# Mutating a nanobody against a cyclophilin TM1367-like protein

The target is a cyclophilin TM1367-like domain-containing protein from the Asgard group.

Target sequence: MCDTVSKLEVFPVSFTFEGFGEVEGEFYRIKAPHSTEKIWYALPIGGRCKTYENAEIFFLTDIQVKSEHPTFDVEPGDIAYWPMSKAICLFWEKIKPYSEVNIIGKITKNIELLPKVRNLARVVLSKRED

Starting nanobody, numbered sequentially along the chain: QVQLVESGGGLVQAGDSLRLSCAASGLTFSRYNMGWFRQAPGREREFVASIASDGFILYGTDSVKGRFAISRDNAKNTMYLQMNSLKPEDTAVYYCAALRGFFSLDKDSYWGQGTQVTVSS

Modelled complex:
Amino acid sequence: MCDTVSKLEVFPVSFTFEGFGEVEGEFYRIKAPHSTEKIWYALPIGGRCKTYENAEIFFLTDIQVKSEHPTFDVEPGDIAYWPMSKAICLFWEKIKPYSEVNIIGKITKNIELLPKVRNLARVVLSKRED
Amino acid sequence: QVQLVESGGGLVQAGDSLRLSCAASGLTFSRYNMGWFRQAPGREREFVASIASDGFILYGTDSVKGRFAISRDNAKNTMYLQMNSLKPEDTAVYYCAALRGFFSLDKDSYWGQGTQVTVSS
């Protein structure tokens, strides 16, 4: 047996906003094992951003995951799965959502681009190679 | 001054329908995401439905989807919630809210005083 079988604990990802820029992030299995795994193995995932004059961007997915360590407490740089809408969410300020989210990771590079993303911009979430 | 006034609540039987209205004044209605929240005694306030400034609609729990329909009339500065097939667990005070986004519950938001909906079995 040449290779060890391992489970990723950190899932490196990239959010590409078509024609605009790229934001890097990481998912952490320990934060939300089912959410991170389901999303990771479904990548790449495309969508259209929703943003409304505040500190969040989200896009809808077909990913179905139940609440997992749910919280109303969102910190700047959080990446979350939002079970209510089956959405992946990016935050760059502290805010309080309508309902609880599964925190799945953190934005690691280019967070300053997020406030500049326009509503309905196309985004692709992909596995990142480092 | 911004005012949000809910109406249309009442006492009904299980299986009945009600239509809630939220009349807004003192704001540029078409620029706000409008939402319905509810609070039953001894429970946390929960999200019911919202309709964004661009028409995007979001519903809360599975028990609401398919039974409730949110709409808005920007010309009348009014939001509506059609509630069909009402159940006793829908009993709550229903609040109208004008919000800047989906994740800005505590900031730059306006709330109505609420309208009671009571569904008897």

All structures and binding effects here are computed rather than measured, and they may be mistaken.

## L99A/F102Y/F103P

All three mutations fall in the binder's CDR3. L99 rests against target Y98, F102 against target Y52, F58 and W82, and F103 among target E56, F58, W82, C89, F91 and P97.

The variant ranks far worse than the starting design, which remains the baseline. The model cannot place it reliably. Alanine and proline both give up nonpolar surface, and proline constrains the backbone, but the three effects cannot be separated.

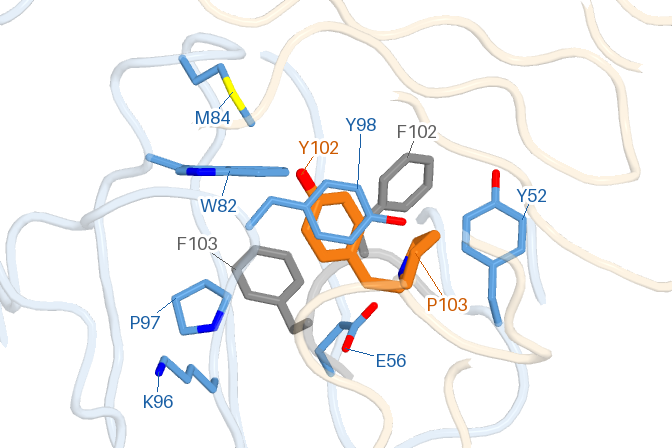
F103P and F102Y overlaid on the baseline pose near target Y52, W82 and Y98, with old side chains gray, new ones orange and target residues blue. The close-ups each come from a single predicted structure, whose polar contacts are dashed; the text follows the consensus of the predictions, so the two can differ.

## Y59M/F102Y

Binder Y59, in CDR2, only grazes target M84. F102 has its aromatic neighbors and a backbone hydrogen bond to target E56.

This pair is predicted to be harmful. M59 stays peripheral, while Y102 keeps the backbone bond but leaves target W82 and reaches target K50 and T51. Binder A52 and D54 also lose hold of target Y52. The added hydroxyl may shift the ring and disturb its neighbors.

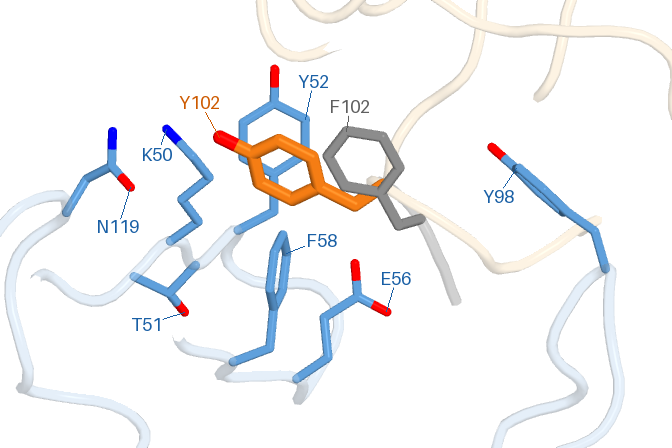
F102Y is shown with target K50, T51, Y52, E56 and F58.

## D54Y/L99F/S104N

In CDR2, binder D54 hydrogen-bonds to target Y52 and N119. L99 touches target Y98, and S104 lies at the edge of target N54 and K96.

By the model, the variant is much less likely to bind, and its placement is uncertain. Every new side chain is larger than the old one, so crowding is a possible cause.

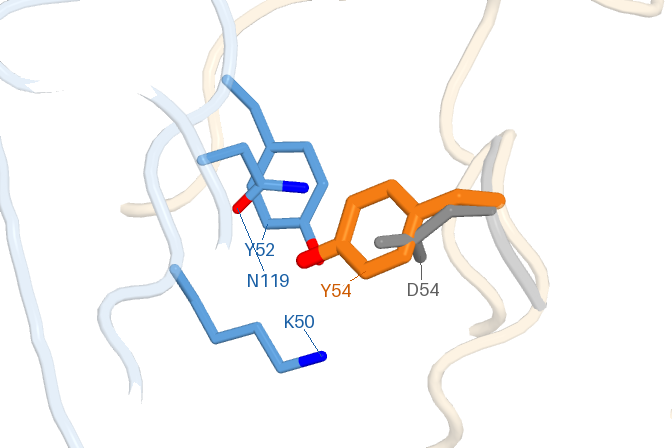
D54Y is overlaid on the baseline pose beside target K50, Y52 and N119.

## S50I/D54N/F102M

Binder S50 sits at the fringe of target Y98, D54 bonds to target Y52 and N119, and F102 meets target Y52, F58 and W82.

The calculation strongly disfavors the combination and yields no dependable complex. Isoleucine adds bulk, asparagine removes a charge and methionine replaces a rigid ring with a flexible chain. Any of these could matter.

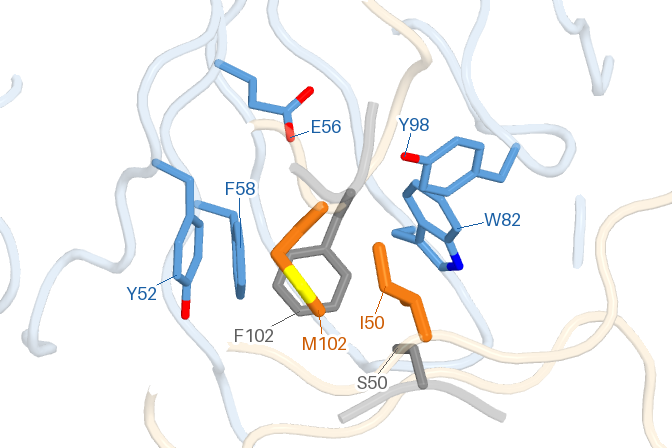
F102M and S50I appear with target Y52, F58, W82 and Y98.

## S104D/L105F

Binder S104 makes only glancing contact with target N54 and K96. L105 leans on target Y98 and forms a main-chain hydrogen bond with target K96.

The result is far inferior by the score, with no trustworthy pose. Aspartate would bring negative charge near target E56, which could be repulsive, though this variant alone cannot clear the larger ring at 105.

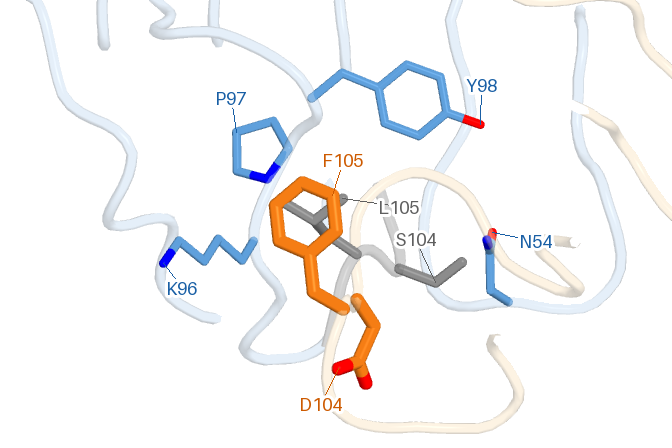
L105F and S104D are overlaid on the baseline pose near target N54, K96, P97 and Y98.

## Y59D/R100F

Both binder residues are marginal: Y59 brushes target M84, and R100 brushes target Y52, E53 and N54.

The mutations are predicted to be very harmful. D59 and F100 still make only faint contact, so the contacts do not explain the drop. Charge might, since the binder loses a positive group near acidic target E53 and gains a negative one elsewhere.

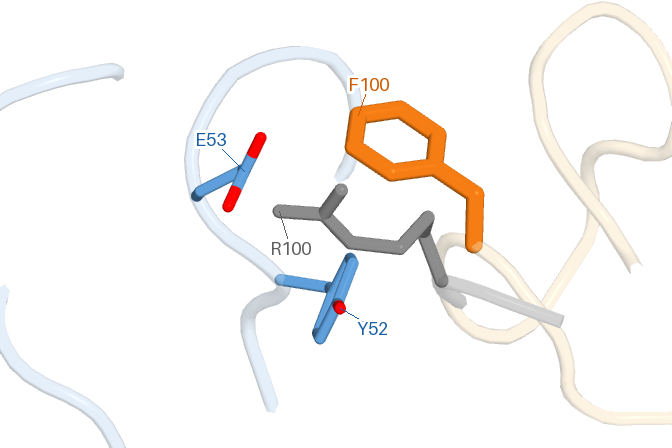
R100F is drawn beside target Y52 and E53.

## S50Y/F103Y

Binder S50 is just within reach of target Y98. F103 occupies the largely nonpolar pocket lined by target F58, W82, C89 and F91.

This variant ranks much worse, and the model finds no convincing way to dock it. A hydroxyl is costly to bury without a partner, and a tyrosine may not fit in the space of a serine. Either could be responsible.

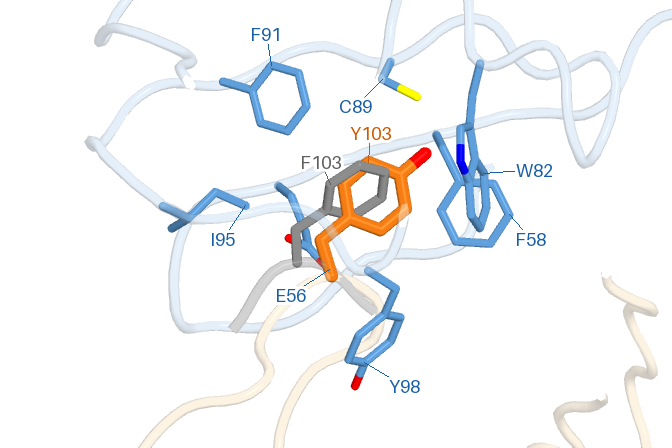
F103Y is shown among target E56, F58, W82, C89 and F91.

## S53D/F103L/L105T

Binder S53 skims target Y52, F103 sits in the pocket by target W82, and L105 lies against target Y98.

The set is heavily disfavored by the calculation, leaving the binding mode unresolved. Leucine and threonine both shrink nonpolar contacts, and aspartate adds a charge next to binder D54. The result does not show that position 103 needs a ring.

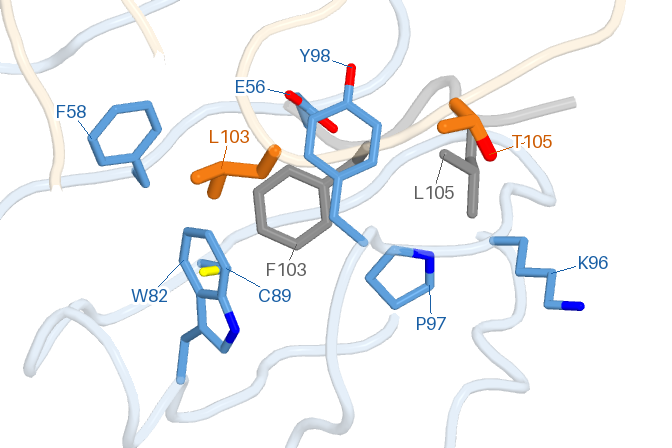
F103L and L105T appear with target F58, W82, C89, K96 and Y98.

## N33V/F102M/L105P

Binder N33, in CDR1, lightly touches target Y52. F102 contacts target Y52, F58 and W82, while L105 engages target K96 and Y98.

The variant is inferior by the score. V33 gains packing against target Y52, and M102 keeps target Y52 and F58, although its backbone bond moves from target E56 to Y98. P105 loses both the bond to target K96 and the packing with target Y98. Proline has no amide hydrogen to donate, which makes it a likely contributor.

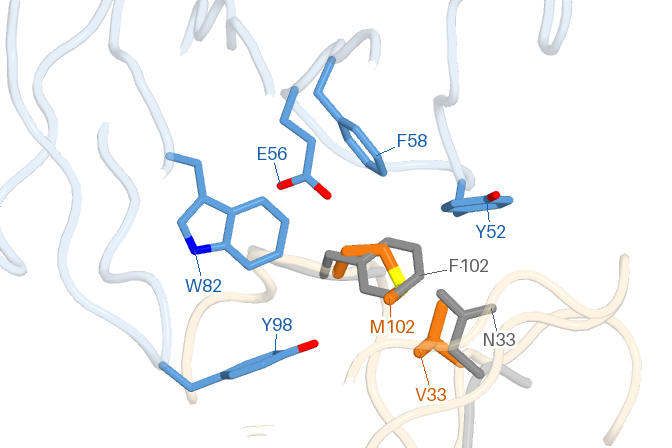
F102M and N33V are shown near target Y52, E56, F58 and Y98.

## D54N/F56H

Both mutations are in CDR2. Binder D54 bonds to target Y52 and N119, and F56 covers target K50, F58 and L60.

Binding becomes far less likely, by the model, and no reliable pose emerges. Histidine is more polar than phenylalanine and may suit that greasy patch poorly. D54N has now appeared in two large losses, but never alone.

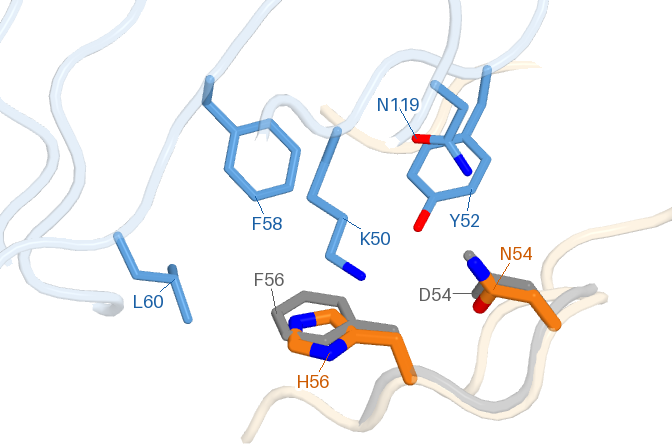
F56H and D54N are overlaid on the baseline pose with target K50, Y52, F58, L60 and N119.

## F102L/L105F

Binder F102 lies against target Y52, F58 and W82, and L105 against target Y98, with its backbone bonded to target K96.

The exchange is predicted to be helpful, and this variant becomes the baseline. L102 gives up target W82 but keeps target Y52, F58 and the backbone bond to E56. F105 retains its earlier contacts, adds packing against target K96 and forms a backbone bond to target N54. Binder F47, in the framework, moves from target M84 to W82.

A smaller residue at 102 and a broader one at 105 may let the loop seat more closely. L105F also appeared in a large loss with S104D, which suggests either that the aspartate was at fault or that F105 needs L102.

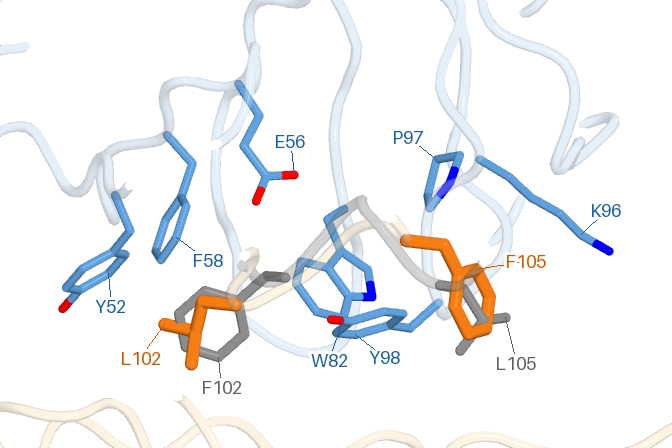
F102L and L105F are drawn with target Y52, F58, W82, K96 and Y98.

## L102M/S104H/F105P

In the new baseline, binder S104 is closely engaged: it touches target I95, hydrogen-bonds to target E56, and makes backbone bonds to target N54, E56 and Y98. L102 meets target Y52 and F58, and F105 meets target K96 and Y98.

The variant ranks far below the baseline and cannot be positioned with confidence. Proline again threatens the main-chain bond to target K96, and histidine may crowd the serine's site.

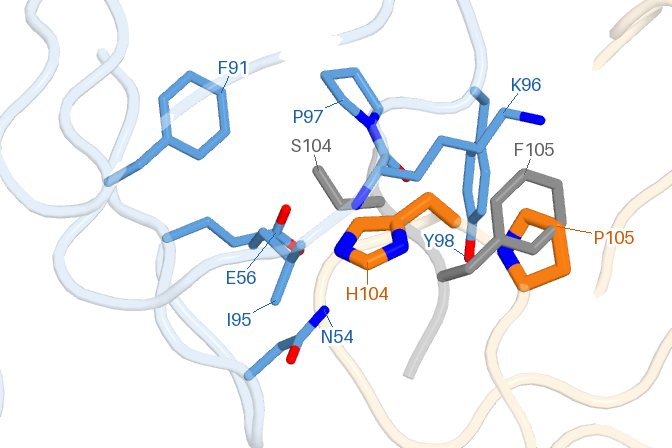
S104H and F105P are overlaid on the baseline pose near target E56, I95, K96 and Y98.

## F56L/S104H

Binder F56 spans target K50, F58 and L60, while S104 holds its hydrogen bonds around target E56.

These mutations are predicted to do substantial harm. L56 reaches only target F58. H104 still bonds to target E56 and Y98 but loses the backbone bonds to target N54 and E56. Binder D54 gains a salt bridge with target K50, yet loses target N119, and binder F47 and L58 each shed a contact. Reduced coverage at 56 and a displaced loop at 104 are both plausible causes.

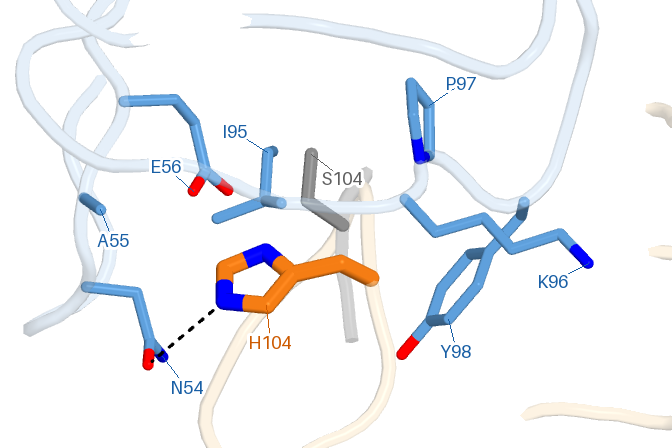
S104H is shown with target N54, E56, I95 and Y98.

## A52F/S104W

Two small binder residues become large aromatics. A52 sits against target Y52, and S104 beside target E56 and I95.

The calculation disfavors this variant by a wide margin and settles on no credible complex. Both originals already touch the target, so there is probably little room for a ring at one or both sites.

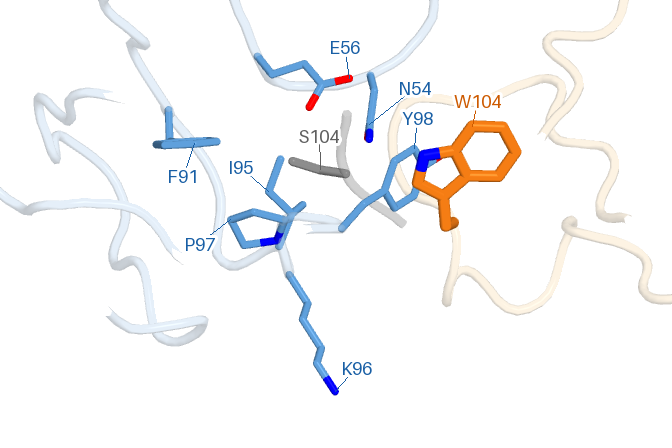
S104W is overlaid on the baseline pose among target N54, E56, F91, I95 and P97.

## F56H/G101S/F105Y

Binder F56 covers target K50, F58 and L60. G101 makes a backbone bond to target Y98, and F105 rests on target K96 and Y98.

The variant is much inferior by the score, and its pose is unreliable. Each mutation adds polarity, and serine may also resist a backbone shape that glycine allows. F56H recurs in a loss, though again with other changes.

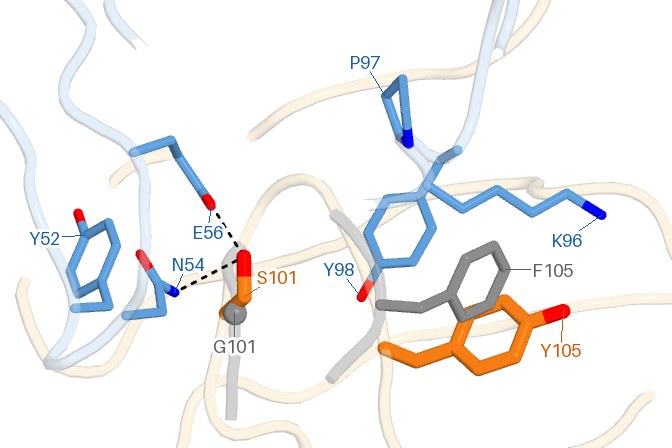
F105Y and G101S appear with target Y52, E56, K96 and Y98.

## L58P/F103I/D106I

Binder L58 touches target F58 and W82. F103 contacts target E56, F58, W82, C89 and F91, with a main-chain bond to target Y98. D106 only skirts target N54.

By the model, this variant is more likely to bind, and it takes over as the baseline. P58 keeps target W82. I103 loses target F91 but keeps F58, W82, C89 and the Y98 bond, and adds a backbone bond to target E56. I106 now lies against target E53, A55 and E56. Binder F47 regains target M84, while D54 loses its hold on target Y52 and N119, so those bonds appear dispensable here.

Removing a negative charge beside two target glutamates, while adding packing, is a plausible source of the gain. Isoleucine's branching may also suit the extended backbone at 103 better than leucine's. No single mutation is isolated.

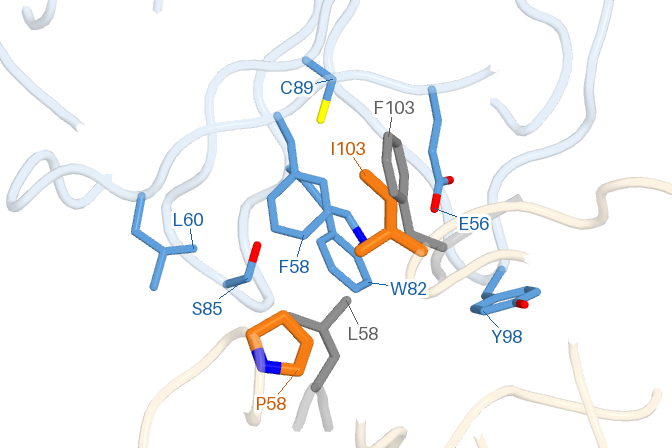
F103I and L58P are drawn with target F58, W82, C89 and Y98.

## S104T/I106Y

Binder S104 bonds to target E56 and Y98 and touches target I95. I106 rests along target E53, A55 and E56.

The pair ranks worse and is not carried forward. T104 keeps the serine's bonds and adds contacts with target N54, F91, K96 and P97. Y106 leaves both glutamates for target N54 and I95 and hydrogen-bonds to target E93. Binder D54 regains its bond to target Y52, while N33 loses contact with that residue. The added contacts do not explain the decline, though they may reflect a tighter, strained fit.

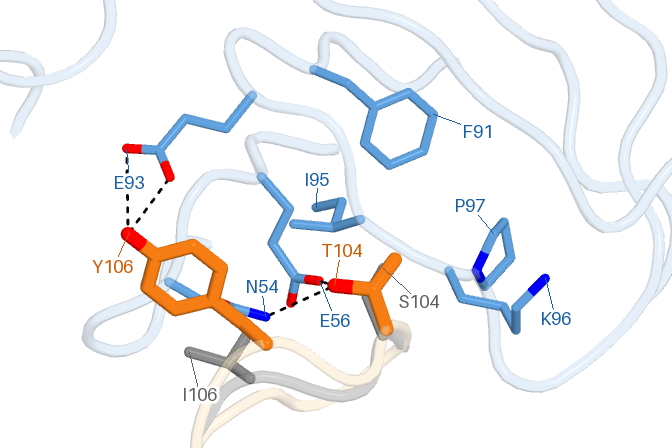
S104T and I106Y are shown with target N54, E56, E93, I95 and K96.

## What the target wants from a binder

The best design carries L58P/F102L/F103I/L105F/D106I. It ranks far better than the start, and its predicted interface is confident.

Final sequence: QVQLVESGGGLVQAGDSLRLSCAASGLTFSRYNMGWFRQAPGREREFVASIASDGFIPYGTDSVKGRFAISRDNAKNTMYLQMNSLKPEDTAVYYCAALRGLISFIKDSYWGQGTQVTVSS

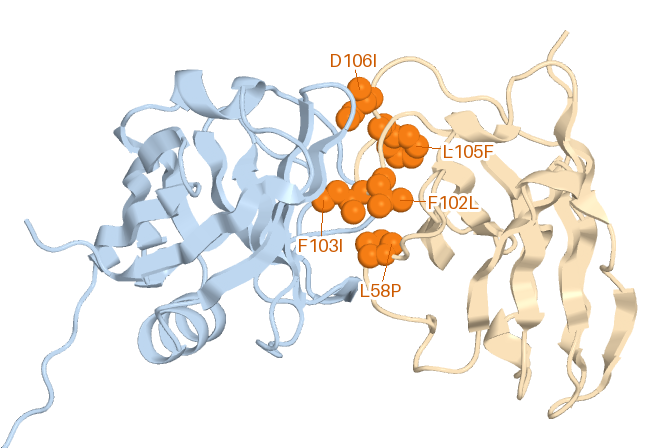
The whole final complex has the target in pale blue, the binder in pale orange and the side chains that differ from the start as orange spheres.

The predictions favor an interface carried by the binder's CDR3, whose backbone from 101 to 105 bonds to target E56, K96 and Y98. Along it they favor glycine at 101 and aliphatic side chains at 102 and 103, against target Y52, F58, W82 and C89. Serine is preferred at 104, where every replacement tried belongs to a losing variant. Phenylalanine at 105 covers target K96 and Y98, isoleucine at 106 lies along target E53, A55 and E56, and binder R100 and K107 form salt bridges with target E53.

Around that loop, the modelled complex uses nonpolar support. Binder F56 covers target K50, F58 and L60, binder P58 and F47 meet target W82, and binder F37, F47 and L99 surround target Y98.

The calculations disfavor variants with proline at 103 or 105, tyrosine at 102 or 103, added bulk at 50, 52 or 104, or a smaller or more polar residue at 56. Negative charge near target E53 and E56 also looks best avoided. Every variant changes several residues at once, so these preferences are inferences from combinations.